Side-chain swaps in a minibinder for the ribonuclease P protein

The starting design is a 68-residue minibinder that rests its first and third helices against the protein component of ribonuclease P from the Terrabacteria group.

Target: MKKIHIVKENREFNRLIQNMKPVKYKNFIAYIEKGTSPVYQFGFSVGKKVGNAVVRNRVKRQLKSILDENDYQNNFKCIIIVRKGILNQSFQEMREDLNRLIEKLDITKGINQ

Starting design: QEESAEERLQRAMNEAFFALVNGDPDPEVRKLVAQLSPENLKKFRRFMKRQAKHFGEKEANAIAKALQ

Here is the predicted structure of the unmutated complex.
């Protein structure tokens, strides 16, 4: 995922959490703001309860890899927050659940529109 | 390095949010909240009340009780 598509500012995480309703699916929570960015952006938030730095960085890489499997349509800013239960999931389970969340957000380009 | 009052509030909100979504009390949250100004404590409490609407009341109440 290119750096222009990554939300890096803690202030943006806090702003979205304070102002938007969460979309929840299993171990994933998303906050999304549509129509305010010229490109799509994702931020990732993996709390200390998920594990040590090695584990948290692995989870972030896995999430980026899964998100990169889709083509995204609208200009949006989305933060993805991960609950500690993610540690009990395989990568394939993680992929299935995250893709279901992405479907709920309605942010992908259609296949054969 | 000195953390600004705004940075302390943001960190307290972040740590409390993760305790909430994981359903786990976190002693670090109490320490962070104890350092907040009265004005920022009001902001923090309003933030937690909003988050409680979206997540389980049991988790939110446990965190609120631990902060008293």
């Amino acid at each position: 995922m290119k750096k222009i598509h990554i939300v890096k500012e803690n202030r943006e995480f806090n702003r979205l959490i304070q102002n938007m309703k969460p979309v929840k699916y299993k171990n994933f929570i998303a906050y999304i703001e549509k129509g305010t960015s010229p490109v799509y952006q994702f931020g990732f938030s993996v709390g200390k309860k998920v594990g040590n730095a090695v584990v948290r960085n692995r989870v972030k890489r896995q999430l980026k890899s899964i998100l990169d499997e889709n083509d995204y349509q609208n200009n949006f800013k989305c933060i993805i927050i991960v609950r500690k239960g993610i540690l009990n999931q395989s990568f394939q389970e993680m992929r299935e659940d995250l893709n279901r969340l992405i479907e709920k957000l309605d942010i992908t380009k259609g296949i054969n529109q | 390095q000195e953390e600004s009052a705004e940075e302390r509030l943001q960190r307290a909100m972040n740590e409390a949010f993760f305790a909430l979504v994981n359903g786990d009390p976190d002693p670090e949250v109490r320490k962070l909240v104890a350092q907040l100004s009265p004005e920022n404590l009001k902001k923090f409490r309003r933030f937690m009340k909003r988050q409680a609407k979206h997540f389980g009341e049991k988790e939110a109440n446990a965190i609120a009780k631990a902060l008293q």

On binder helix 1, F17, F18 and V21 cover a patch formed by the target's I17, I29, Y31, G47 and I81, while E15, N22 and the loop residue D24 meet target lysines. Helix 3 and the following loop lie along the target's I17 to K24. All structures and effects described here are model predictions, untested by experiment.

1. What does M13K do, at a helix 1 position that only grazes the target's Q18? Computed binding goes up, and this mutant becomes the current lead. The lysine makes just as little contact with Q18, so the interface offers no clear explanation.

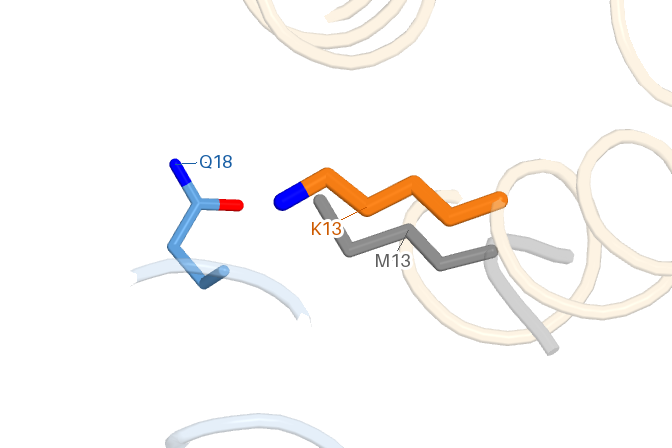
M13K beside target Q18, with the old side chain in gray, the new one in orange and target residues in blue. These views use one predicted model apiece and draw its polar contacts as dashes; the text counts only contacts that most of the models share.

2. How does F55L fare, replacing a loop ring that lies against the target's P22, K24 and I29? It is predicted to bind more weakly. Leucine keeps those neighbors and gains a backbone hydrogen bond to K24, while binder H54 loses its own. The smaller side chain may cover this surface less well.

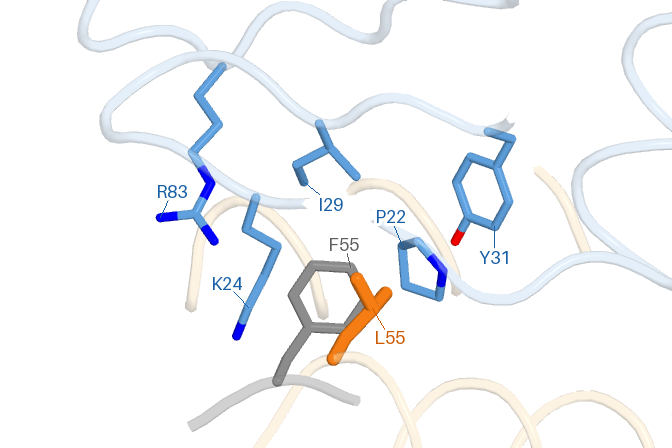
F55L with target P22, K24 and I29.

3. Binder H54 rests on the target's K21 and P22 and makes a backbone hydrogen bond to K24, so what follows from H54K? The swap is predicted to impair binding. Lysine bonds to the target backbone at I17, Q18 and M20, but the K21 and K24 contacts go, as does binder Q51's bond to target Y31. Bonds from a flexible side chain may not repay those losses.

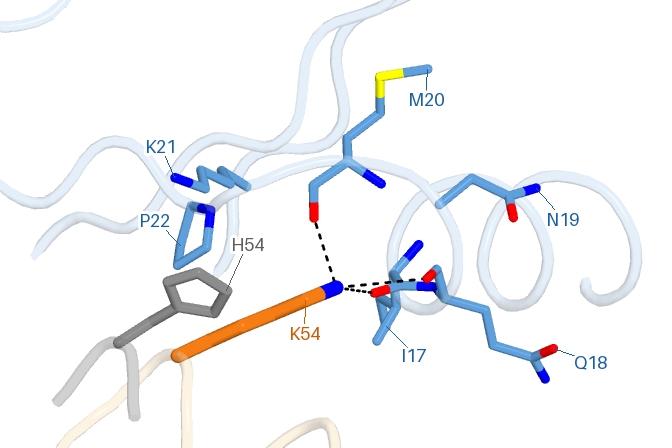
H54K along target I17 to P22.

4. What about R50Q on helix 3, where arginine brushes the target's Q18 and N19? Computed binding is about the same, and R50 stays. Glutamine hydrogen-bonds to both the backbone and side chain of Q18, perhaps merely replacing bonds to water.

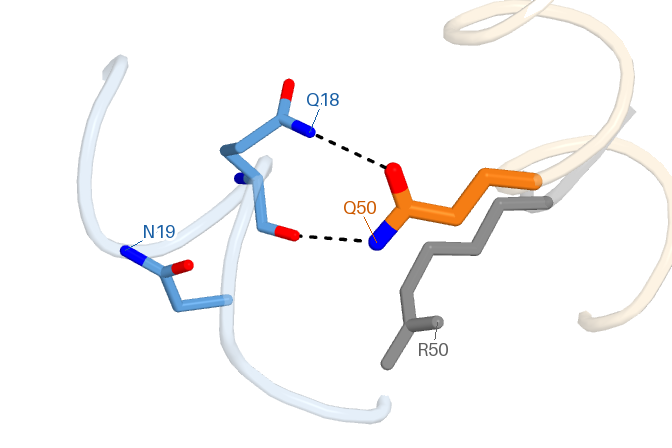
R50Q with target Q18 and N19.

5. Binder N14 lightly touches the target's own N14, so how does N14G turn out? Computed binding goes down. Glycine keeps the faint contact and binder F18 gains packing, but binder E59 loses its salt bridge to target R83. Glycine's flexibility may also destabilize helix 1.

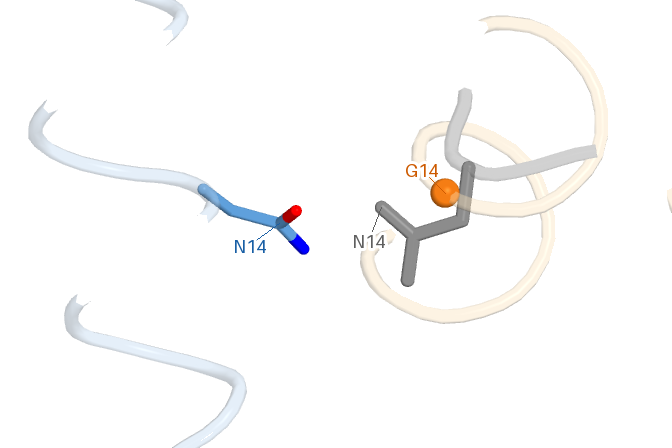
Binder N14G opposite target N14.

6. What comes of E6D/F17Y/F47Y, given that E6 has no steady partner, F17 sits on target I17, Y31 and I81, and F47 on I17? The trio is predicted to boost binding and is carried forward. Y17 keeps the packing and hydrogen-bonds to target Y31, as binder Q51 stops doing so. D6 remains unengaged, and Y47 only skims the target. The new hydroxyl bond could help, though no swap is tested alone.

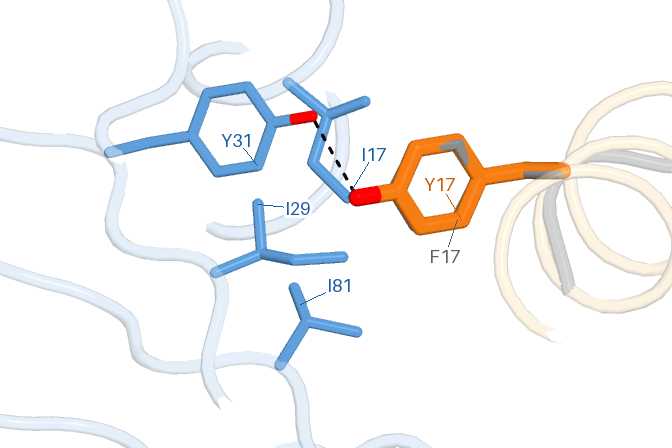
F17Y among target I17, I29, Y31 and I81.

7. How does F18L/R50K compare, when F18 covers target G47 and I81 and R50 scarcely reaches Q18? It is predicted to bind more weakly than the current lead. L18 keeps G47 but loses I81, while K50 bonds to the Q18 backbone. Losing the ring is a plausible cause, although the pairing leaves that uncertain.

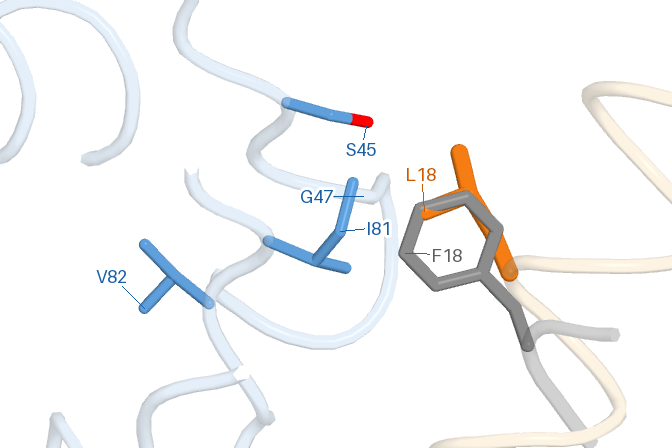
F18L with target S45, G47, I81 and V82.

8. What happens with Y17W, where tyrosine contacts target I17, Y31 and I81? This swap is predicted to be harmful. Tryptophan retains those contacts, including the hydrogen bond to Y31, but binder F18 comes off target I81. The larger ring may crowd its neighbor.

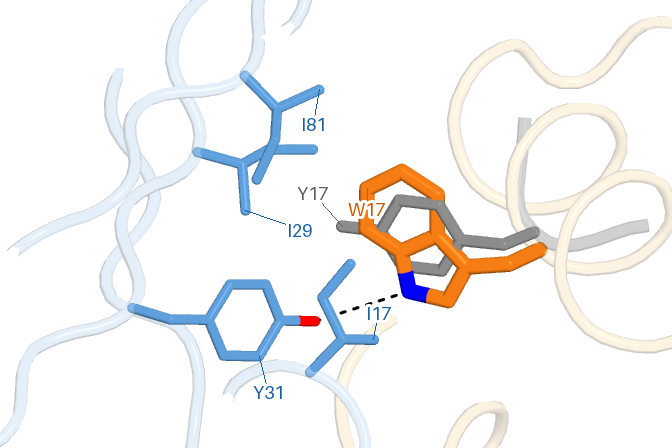
Y17W among target I17, I29, Y31 and I81.

9. Does R50M change anything, given arginine's glancing contact with target Q18? It is predicted to be harmless but no real help, so the current lead keeps R50. Methionine settles against Q18, which suggests that packing here matters as little as glutamine's hydrogen bonds.

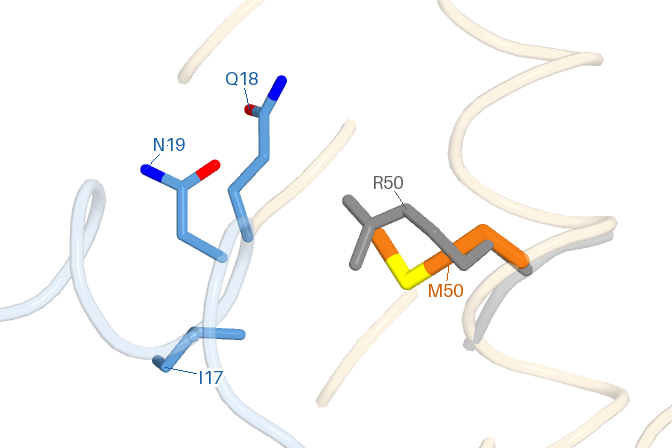
R50M near target I17, Q18 and N19.

10. V21 touches target I29 and makes a backbone bond to R83, N22 bonds to the backbone of target K84, and R50 grazes Q18, so what does V21R/N22E/R50K do? Computed binding goes down sharply. No reliable bound arrangement emerges, so new contacts cannot be described. Placing charges at the closely fitted positions 21 and 22 is a likely cause.

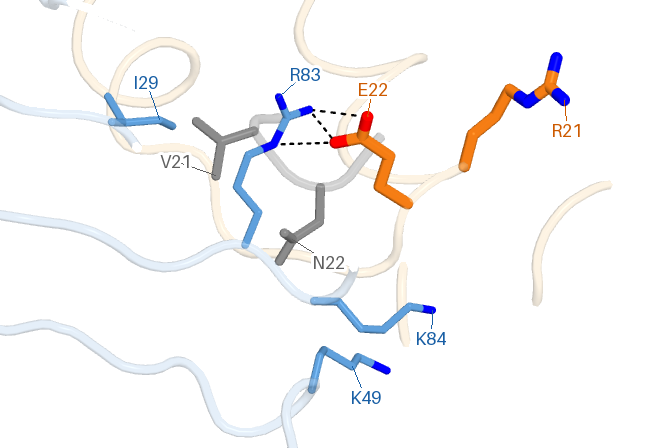
V21R and N22E with target I29, K49, R83 and K84.

11. What is the effect of N14L/Q51V, where the asparagine skims target N14 and the glutamine bonds to the backbone of target I17? The pair is predicted to improve binding and joins the current lead. V51 presses against I17, and L14 lies loosely by target N10, N14, I17 and S45. Binder D6 and Q10 also engage target R11. Added nonpolar contact and a reseated helix 1 may both contribute, but neither swap can be singled out.

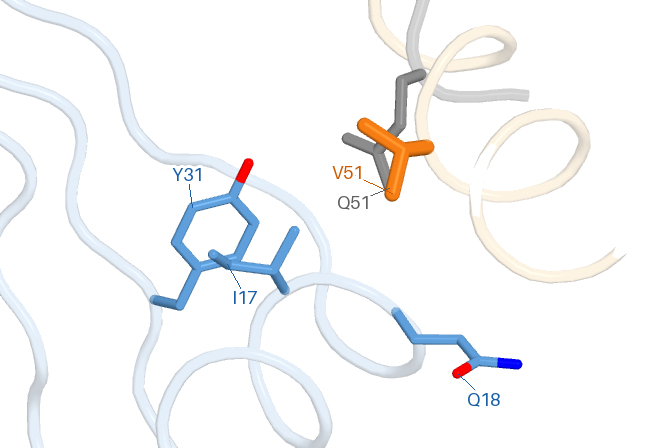
Q51V with target I17, Q18 and Y31.

12. How does L14G play out, given leucine's light contacts with target N10, N14, I17 and S45? It is predicted to diminish binding. Glycine grazes only N14, binder Q10 leaves target N10, and binder Y47 loses a hydrogen bond to target N14. As before, glycine may loosen the helix.

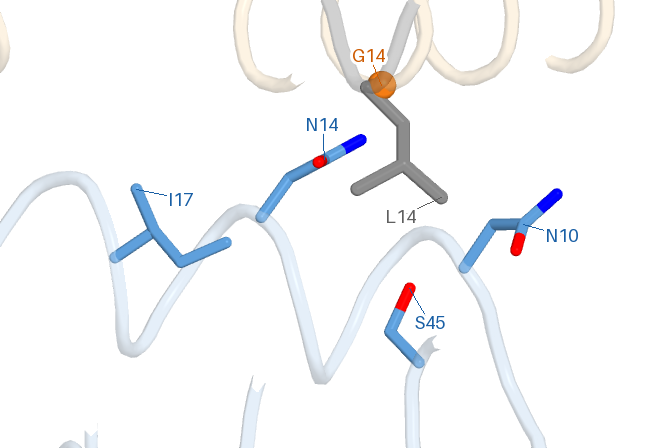
L14G facing target N10, N14, I17 and S45.

13. What about P25I/Y47L/F55Y, when the loop's P25 brushes target K49, Y47 meets target N14, I17 and Q18, and F55 covers target K24 and I29? This mutant is predicted to bind far more weakly. I25 has no steady contact, L47 loses N14 and its hydrogen bond, and Y55 loses I29. Binder D24's salt bridge to K49 also goes, possibly because proline helps shape that loop. The cost may be shared among the swaps.

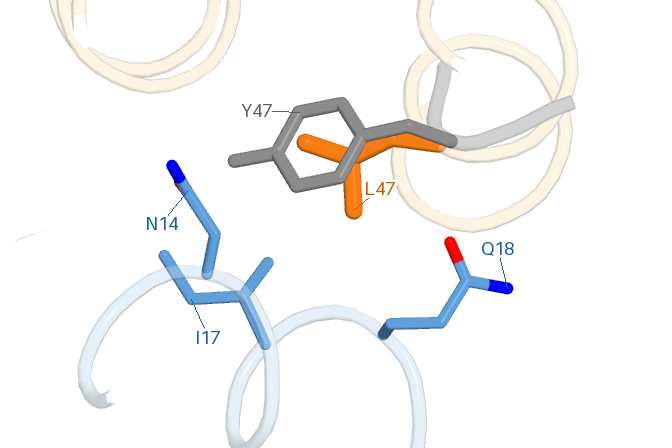
Y47L with target N14, I17 and Q18.

14. Where does L14F/A16G/H54K lead, with L14 loosely engaged, A16 without a partner, and H54 on target K21, P22 and K24? Computed binding goes down. F14 packs against target N10 and F13, K54 again trades histidine's contacts for backbone bonds, and binder V21 loses its bond to target R83. H54K is unfavorable alone, and a glycine within helix 1 may add to the cost.

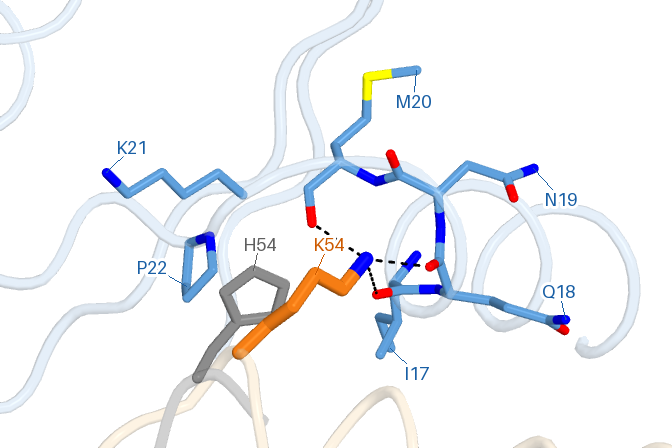
H54K beside target I17, Q18, M20, K21 and P22.

15. And L14H, at the leucine lying lightly by target N10, N14, I17 and S45? The swap is predicted to impair binding. Histidine rests on N10 and hydrogen-bonds to S45, so the contacts do not explain the drop. Leucine may simply support the helix better.

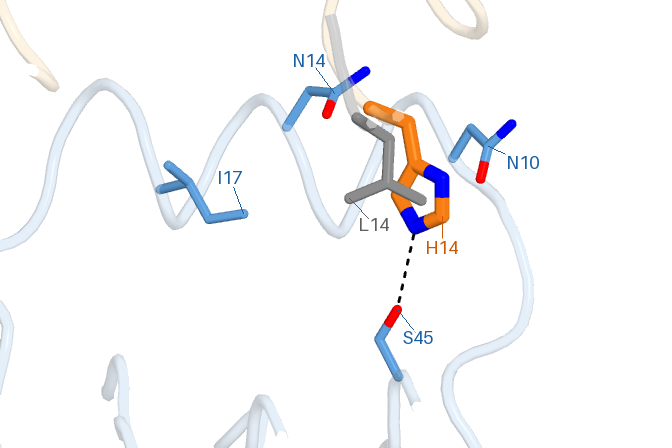
L14H facing target N10, N14, I17 and S45.

16. What does F18W bring, where phenylalanine spans target S45, V46, G47 and I81? Computed binding holds roughly steady, and F18 is retained. Tryptophan covers the same residues and bonds to S45, but binder V21 and N22 lose their hydrogen bonds to target R83 and K84. Gains and losses seem to cancel.

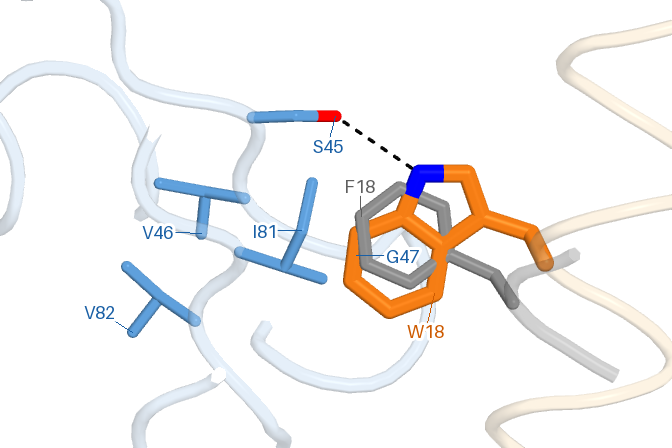
F18W over target S45, V46, G47 and I81.

17. How does V21W fare, at the valine that touches target I29 and makes a backbone bond to R83? It is predicted to diminish binding greatly. Tryptophan contacts target F28, I29 and R83, but the backbone bond disappears, along with binder F18's contact with V46 and D24's salt bridge to K49. Its bulk probably pushes the binder out of position.

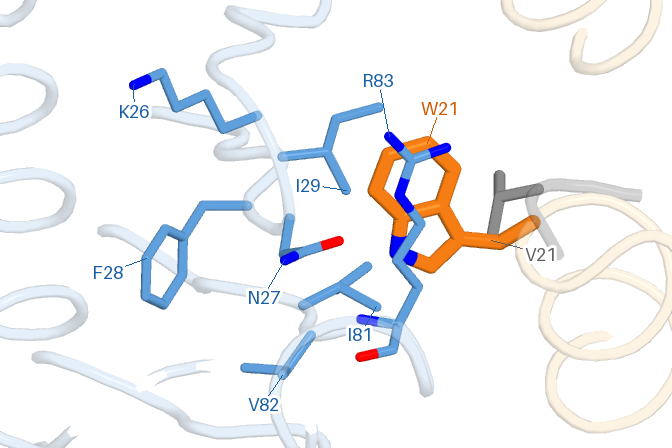
V21W with target F28, I29, I81 and R83.

18. What results from L14Y/E15D/Y47F, when L14 lies loosely near target N10 and S45, E15 pairs with target K48, and Y47 bonds to target N14? The combination is predicted to be harmful. Y14 gains packing and a bond to S45, D15 keeps the salt bridge but no longer lies against K48, and F47 keeps its packing without the hydrogen bond. Either loss could matter, as could replacing the leucine.

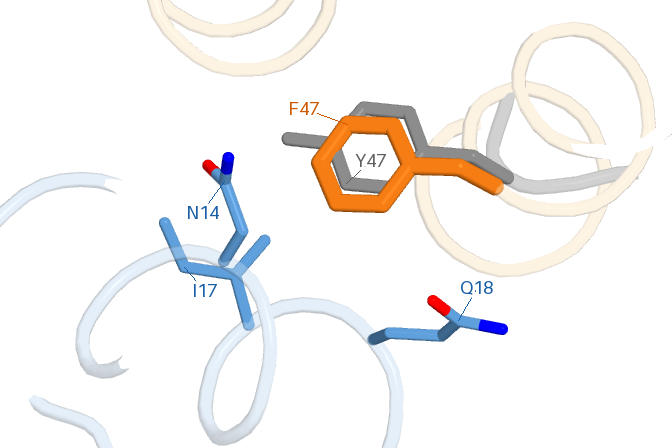
Y47F with target N14, I17 and Q18.

The best design overall is mutant 11, which carries E6D/M13K/N14L/F17Y/F47Y/Q51V. It is predicted to bind far more tightly than the start, with a confidently modelled interface.

Final design: QEESADERLQRAKLEAYFALVNGDPDPEVRKLVAQLSPENLKKFRRYMKRVAKHFGEKEANAIAKALQ

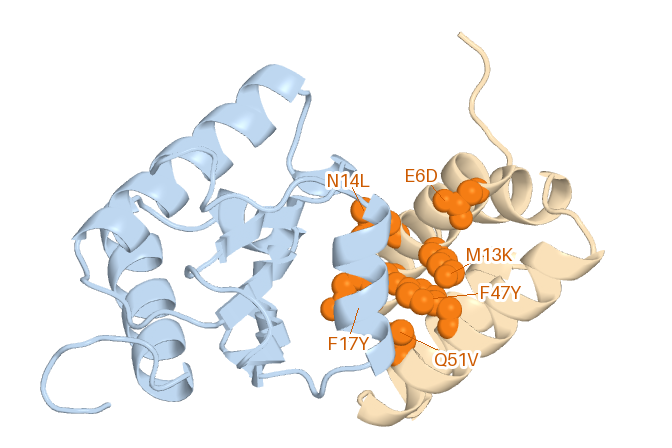
The final complex, with the target in pale blue, the binder in pale orange and side chains that differ from the start as orange spheres.

What does this target want from a binder? The predictions favor an aromatic center on helix 1: tyrosine at 17 against target I17, Y31 and I81, and phenylalanine or tryptophan at 18 over target S45 to G47. Beside it, they favor a compact valine at 21, asparagine at 22 for the target's K84 backbone, and leucine at 14. Acidic binder residues at 6, 15 and 24 meet the target's R11, K48, K49 and K84.

Along helix 3 and its loop, the favored set is Y47 bonding to target N14, V51 on target I17, H54 on target K21 and P22, and F55 on target K24 and I29, though Y47 and V51 are supported only by combined swaps. Lysine is preferred to methionine at binder position 13, while position 50 accepts glutamine or methionine. The predictions argue against glycine or histidine at 14, tryptophan at 17 or 21, lysine at 54, leucine at 55 and, less certainly, charges at 21 and 22.